Editing a minibinder against a bacterial AMP transferase

The target was a bacterial adenosine monophosphate-protein transferase.

Target sequence: MELHLVPIKKPAELNIILGQSHFIKTVEDLHEALVNAVPGIRFGLAFCEASGERLVRWSGTDEALIALARENALAIGAGHSFLIVLGNGFYPVNVLNAIKQVPEVCRIFCATANPVEVVIAESSQGRGILGVIDGSPPLGVEDEAGIAWRKEFLRRIGYKL

Starting binder sequence: GLTPMEQANVARRRAMFAYNEAMRIRYENPEEGENGPEFKRAKAETERRLEEFERARARYEADEARRRSQ

Backbone model:
Amino acid sequence: MELHLVPIKKPAELNIILGQSHFIKTVEDLHEALVNAVPGIRFGLAFCEASGERLVRWSGTDEALIALARENALAIGAGHSFLIVLGNGFYPVNVLNAIKQVPEVCRIFCATANPVEVVIAESSQGRGILGVIDGSPPLGVEDEAGIAWRKEFLRRIGYKL
Amino acid sequence: GLTPMEQANVARRRAMFAYNEAMRIRYENPEEGENGPEFKRAKAETERRLEEFERARARYEADEARRRSQ
């Protein structure tokens, strides 16, 4: 067994969602989930079929984002993985519940705009995602002033009342 | 070009980036805490980005109100 780190290639501002799904209808169901959750959402989406033809399946609303999703999905090369690349100004928090309700979605490894390295185990059979390195390790533990500012900030950007 | 909603969302992300940068500076310089000049500049930048977001959100909400009042 070999370990690999596969970096996600994307513009720094874009969010991605990386997950695992059971079945090839994933690309249609995720597309529907995204457009129903956020009108006008821009994204690209790719899914690695794990048997049969073993192709990268894809969908999306933006050609450049679709190309990014396909390129990264192929580089990861893990069967039954999917990758969504969200357009600038679109966020995972608005779509994650809809994604989690898609029946064939098994798990989500991360949802982030941070730099991501995908941790891959490879055997003679294929590749599996063990996890991700999502951004940087913590610098420490927030104090009372940090907590107060976090609460104020979240309310200022409209995520809390 | 970006819709008013997309503009507001981009401004929110910029505010989040500025906030995270200010927090990084604060915790990398614990002896200065909130009094360090670099942190004060980063906090001021965060405030500027929050104000930009608030203006973009107001434009989006005004646009939505006009569409609903047709």

All structures and binding outcomes described here were predicted by computer, and none was measured in an experiment.

The first design made two edits in the binder's first helix, Tyr19→Ile and Met23→Val. Against the starting sequence, it was at a large disadvantage in predicted binding. Tyr19 had rested against the target's Trp149, Arg150 and Phe153, and Met23 against that same tryptophan. The variant could not be placed reliably on the target. Shorter, β-branched side chains may have reached less far and suited the helix less well. The starting sequence remained the parent sequence, the base for further edits.

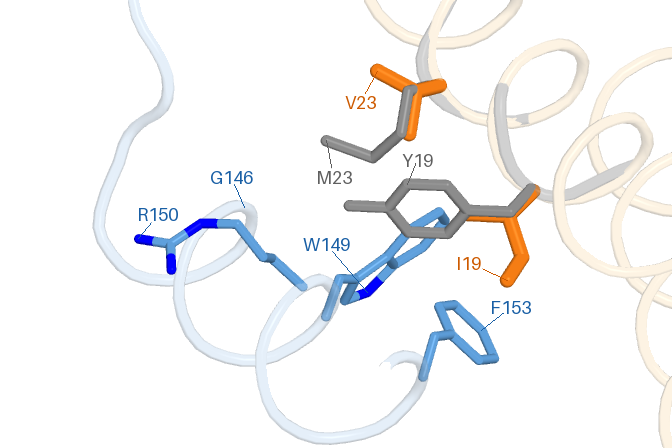
Tyr19→Ile and Met23→Val, with old side chains in gray, new ones in orange, and target residues including Trp149, Arg150 and Phe153 in blue. Here and below, any dashes link polar atoms that lie close in one sampled model; some don't hold up in repeat predictions, and the text doesn't count them.

Arg12→Lys with Phe17→Met, also in the first helix, gave a binder predicted to be tighter than the parent sequence. Arg12 had touched the target's Ile157 and Tyr159 and hydrogen-bonded to the Ile157 backbone; lysine instead lay against the target's Tyr91 and Ile157. Phe17 had only grazed target Ala12, whereas methionine met target Glu13. The binder's Met16 also reached Tyr91. Closer packing around that tyrosine may have helped, though neither edit was tested alone. Both were carried forward.

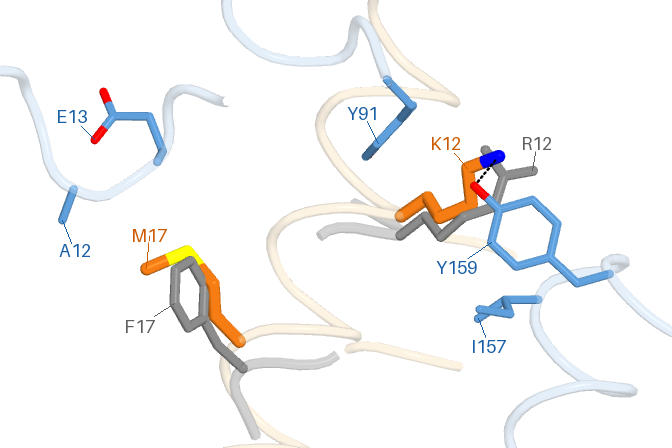
Arg12→Lys and Phe17→Met beside the target's Ala12, Glu13, Tyr91, Ile157 and Tyr159.

Consider Lys12→Thr with Glu54→Leu, one edit in each helix. Relative to the new parent sequence, predicted affinity was greatly lowered. Lys12 had contacted the target's Tyr91 and Ile157, and Glu54 had formed a salt bridge with target Arg156. No dependable bound structure emerged, but threonine's short reach and leucine's lack of charge were both plausible causes.

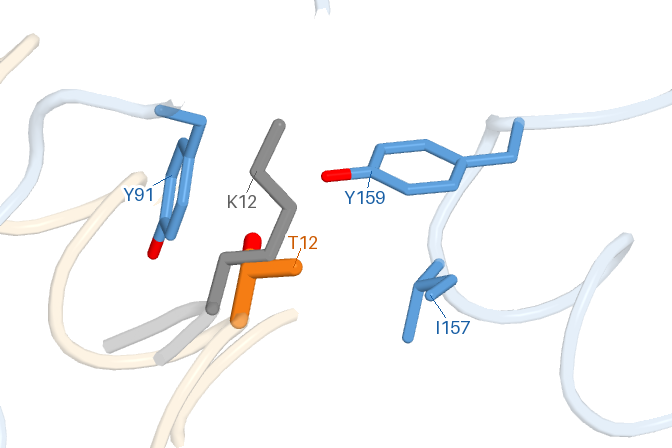
Lys12→Thr beside the target's Tyr91, Ile157 and Tyr159.

In the computational screen, Arg13→Tyr in the first helix with Phe53→Tyr in the second was predicted to weaken binding. The binder's Arg13 had hydrogen-bonded to the backbone of target Ala12 and Glu13, and held target Tyr91 through packing and a bond from its own backbone. Tyr13 merely leaned on Ala12 and Glu13. Tyr53 added a hydrogen bond to the backbone of target Ile157, apparently without making up the loss.

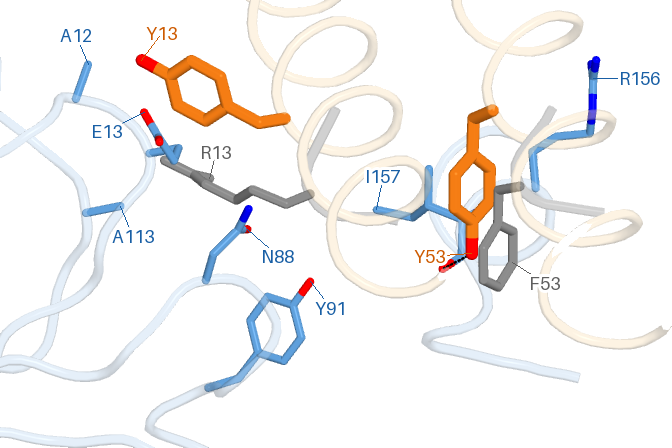
Arg13→Tyr and Phe53→Tyr among target residues including Ala12, Glu13, Tyr91 and Ile157.

When Arg13→Tyr was paired with Met16→Tyr, a helical turn away, the predicted advantage went to the parent sequence. Tyr13 again gave up the arginine's hydrogen bonds. The flexible Met16 had spanned the target's Tyr91, Phe153 and Ile157, while the stiffer tyrosine reached only Phe153. Both positions thus lost touch with Tyr91, a possible reason for the decline.

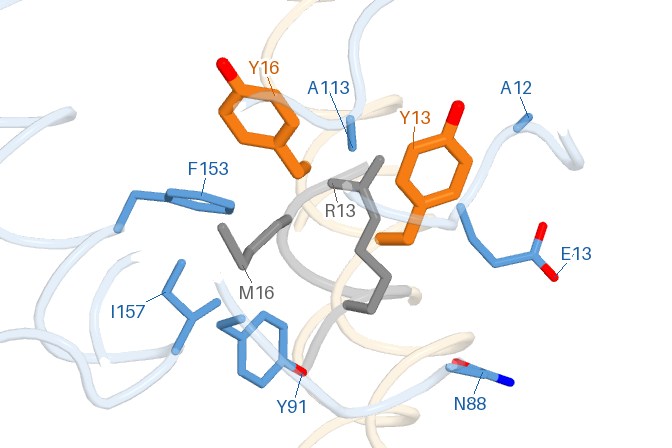
Arg13→Tyr and Met16→Tyr among target residues including Glu13, Tyr91, Phe153 and Ile157.

Asn9→Asp with Glu54→Arg gave a binder expected to be far looser than the parent sequence. In the first helix, Asp9 kept the asparagine's contacts with target Gly89 and Tyr91, although binder residue 13 lost its backbone hydrogen bond to Tyr91 and Met16 lost contact with it. Arg54 forfeited the salt bridge to target Arg156 and found no lasting partner. Repulsion between the arginines, a new charge beside Tyr91, or both could have been responsible.

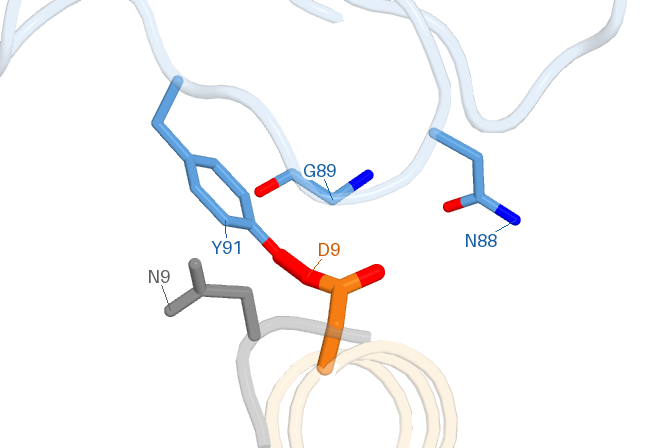
Asn9→Asp beside the target's Asn88, Gly89 and Tyr91.

Take Ala22→Trp, a single edit in the first helix. Relative to the parent sequence, it raised the computed affinity. Alanine had already touched target Trp149, but the broad indole ring probably covered more of it. The surroundings shifted too: the binder's Arg26 and Glu34 came into contact with Trp149, while its Lys43 and Thr46 lost touch with that ring. Trp22 joined the parent sequence.

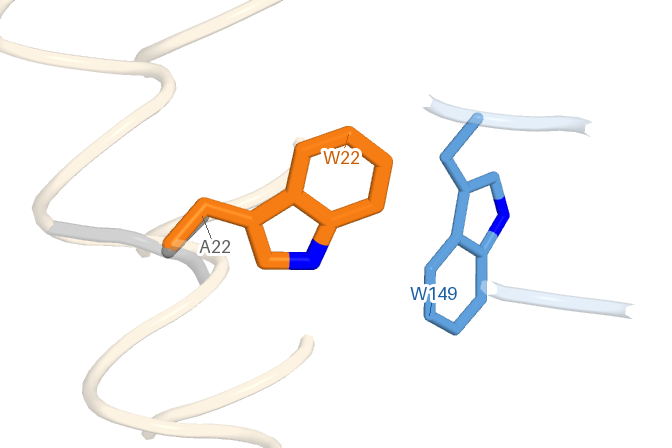
Ala22→Trp beside the target's Trp149.

Glu34→Ala, in the loop between the binder's helices, was predicted to leave binding about the same. Glutamate had lain against target Trp149, and alanine made no persistent contact, suggesting that this loop contact contributed little. The parent sequence kept Glu34.

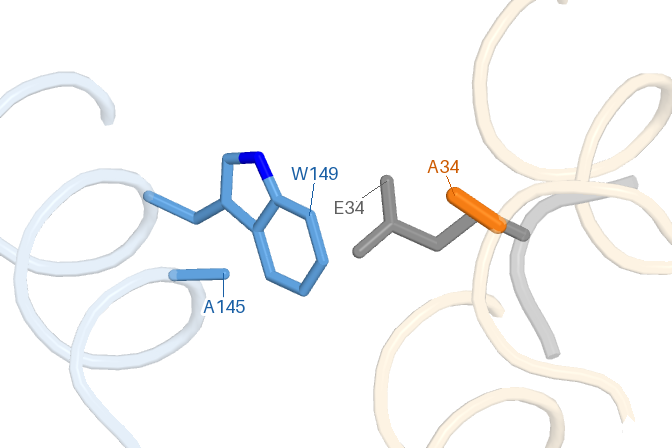
Glu34→Ala beside the target's Ala145 and Trp149.

The next design set Arg13→Gln and Arg26→Tyr, both in the first helix, against the parent sequence, and the predicted advantage went to the variant. Unlike tyrosine at that position, Gln13 preserved the hydrogen bond to the backbone of target Glu13 and the hold on target Tyr91. Tyr26 exchanged a salt bridge with target Asp143 for a hydrogen bond and packing, and stayed against target Trp149. A ring tipped with a hydroxyl may suit this partly aromatic, partly acidic patch, but the gain could not be assigned to either edit. Both were carried forward.

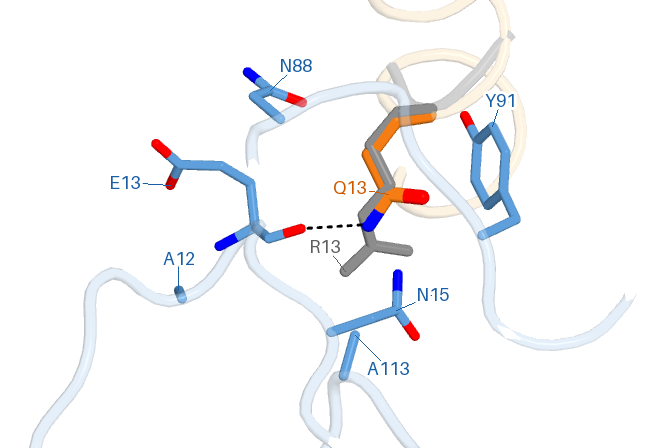
Arg13→Gln among target residues including Ala12, Glu13 and Tyr91.

With Glu47→Arg and Glu54→Trp in the second helix, the binder was modelled as looser than the updated parent sequence. Both glutamates had formed salt bridges with target Arg156. Arg47 found no stable contact, while Trp54 lay against Arg156 and hydrogen-bonded to its backbone. Those contacts seemed a poor exchange for complementary charge.

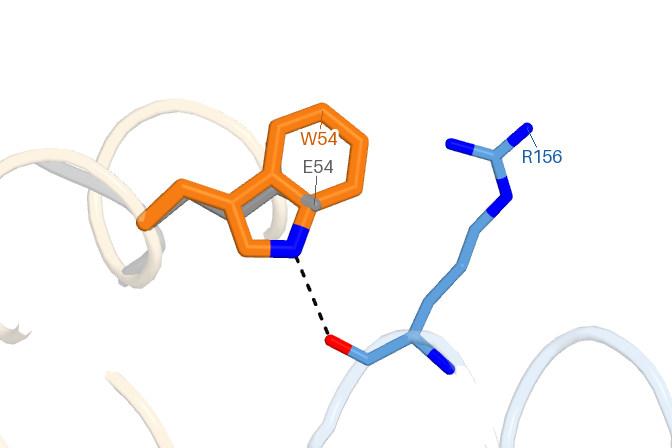
Glu54→Trp beside the target's Arg156.

Consider Leu50→Phe, between those glutamates on the second helix. Predicted affinity fell relative to the parent sequence. Both side chains packed against the target's Phe153 and Arg156, so the contacts did not explain the result. The larger, flatter ring may simply have fitted less comfortably.

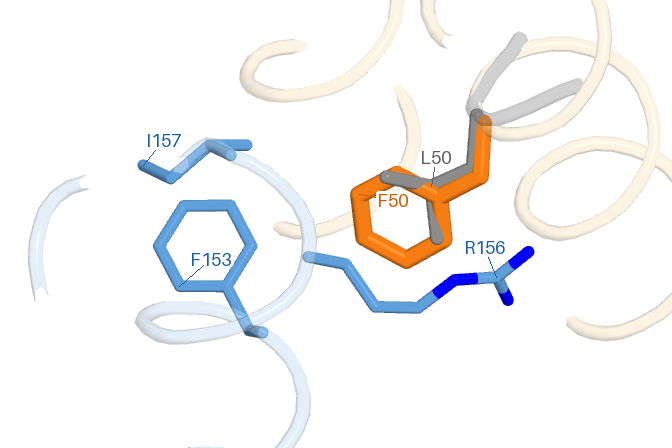
Leu50→Phe beside the target's Phe153, Arg156 and Ile157.

In the screen, Lys12→Leu with Tyr19→Leu was predicted to weaken binding sharply. In the parent sequence, Lys12 now touched the target's Tyr91, Ile157 and Tyr159 and hydrogen-bonded to Tyr159, while Tyr19 lay on target Arg150 and Phe153. The variant's position on the target was too uncertain to interpret. Leucine offers neither a polar tip nor an aromatic face, and either absence could have mattered.

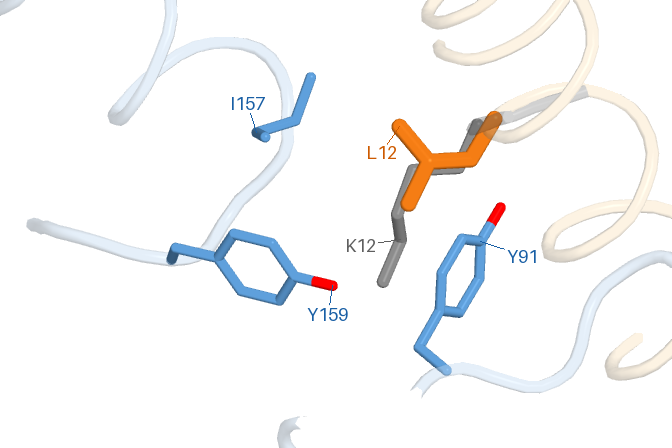
Lys12→Leu beside the target's Tyr91, Ile157 and Tyr159.

Lys12→Tyr was then compared on its own with the parent sequence, which held a large predicted advantage. Tyrosine reproduced the lysine's contacts, including the hydrogen bond to target Tyr159. The losses appeared nearby: binder Glu6 lost its salt bridge to target Arg42, Val10 left target Asn88, and Gln13 lost its backbone hydrogen bond to target Tyr91. The bulky ring may have nudged this stretch of helix out of place.

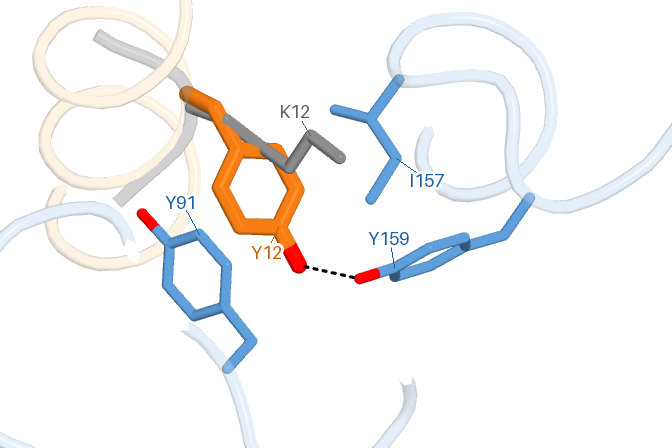
Lys12→Tyr beside the target's Tyr91, Ile157 and Tyr159.

Ala15→Gly with Glu28→His, both in the first helix, produced a binder predicted to be looser than the parent sequence. Position 15 only brushed target Phe153 before and after, and histidine made lighter contact with target Leu139 than glutamate had. Glycine tends to destabilize helices, a possible cost that contacts would not reveal.

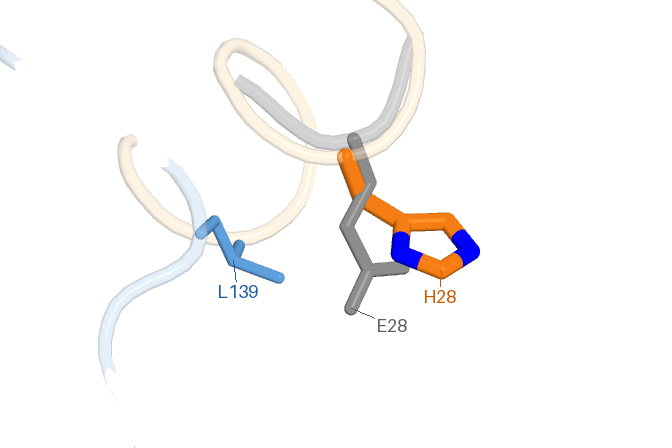
Glu28→His beside the target's Leu139.

Take Glu28→Lys alone. Relative to the parent sequence, computed affinity was essentially neither raised nor lowered. Lysine also only grazed target Leu139, so neither that contact nor the negative charge seemed important. This cast suspicion on the glycine in the previous design, without clearing histidine. Glu28 was retained.

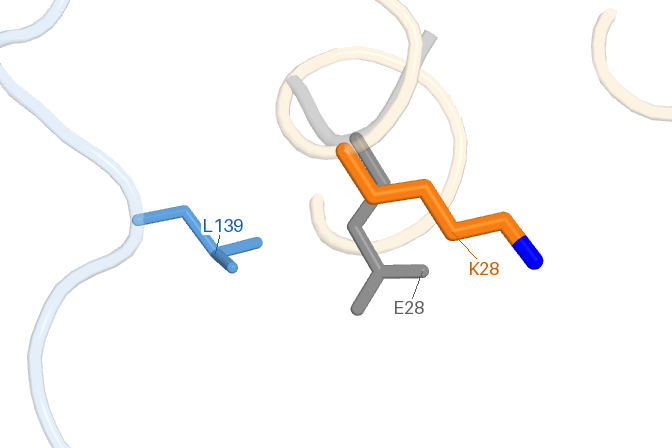
Glu28→Lys beside the target's Leu139.

Val10→Arg in the first helix with Glu34→Pro in the loop was predicted to weaken binding. Arg10 still touched target Asn88, but the salt bridge from binder Glu6 to target Arg42 disappeared, perhaps disturbed by the added positive charge. Pro34 lost contact with target Trp149. Alanine had lost the same contact harmlessly, so any cost from proline more likely came from constraining the loop.

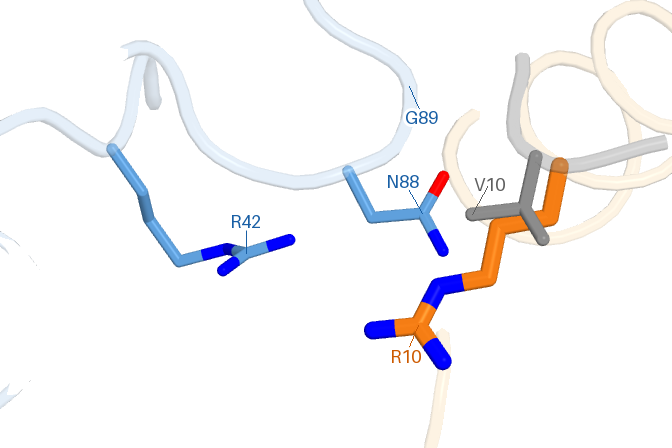
Val10→Arg beside the target's Arg42, Asn88 and Gly89.

Between a design carrying Glu34→Trp and Phe53→Val and the parent sequence, predicted binding favored the parent sequence. Trp34 kept the loop against target Trp149 and also reached target Ala145. Phe53 had packed against target Ile157, whereas the smaller valine scarcely reached it or its neighbor Arg156. The lost hydrophobic cover may have outweighed anything gained in the loop.

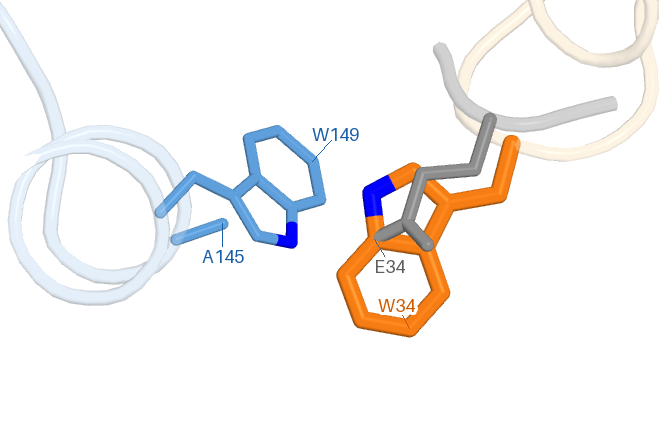
Glu34→Trp beside the target's Ala145 and Trp149.

The best design overall carried Arg12→Lys, Arg13→Gln, Phe17→Met, Ala22→Trp and Arg26→Tyr. It was predicted to bind far better than the starting sequence, with a confidently modelled interface.

Final binder sequence: GLTPMEQANVAKQRAMMAYNEWMRIYYENPEEGENGPEFKRAKAETERRLEEFERARARYEADEARRRSQ

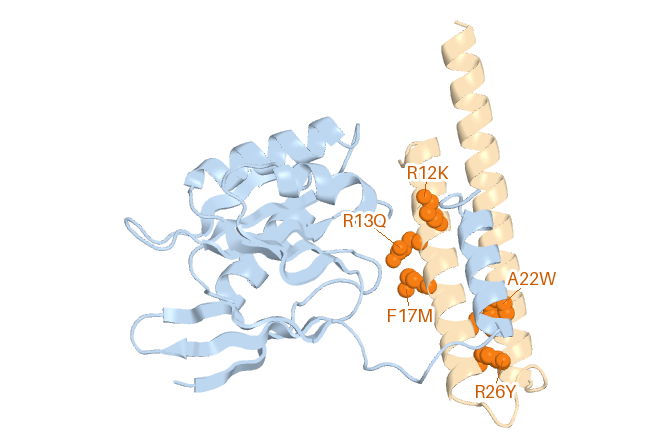
The whole final complex, with the target in pale blue, the binder in pale orange, and side chains that differ from the start as orange spheres.

The predictions favored a binder that covered the target's Trp149, Phe153 and Ile157 with aromatic and hydrophobic side chains. Binder Trp22, the only edit to help when made alone, met Trp149 alongside Met23, Tyr26 and Phe39, with Tyr26 also hydrogen-bonding to target Asp143. Binder Tyr19 and Leu50 covered Phe153, and Phe53 covered Ile157. Around target Tyr91, the preference was for slender side chains on the binder: Asn9, Lys12, Gln13 and Met16, with Met17 nearby. Acidic residues were favored opposite the target's arginines, with binder Glu47 and Glu54 facing Arg156 and Glu6 facing Arg42.

The predictions disfavored tyrosine at binder position 12 and phenylalanine at 50. On the less direct evidence of paired edits, they also argued against threonine or leucine at 12, tyrosine at 13 or 16, smaller aliphatic residues at 19, 23 or 53, new charges at 9 or 10, glycine within the first helix, and removing the glutamates at 47 and 54. Binder positions 28 and 34 each tolerated a substitution but offered no predicted gain.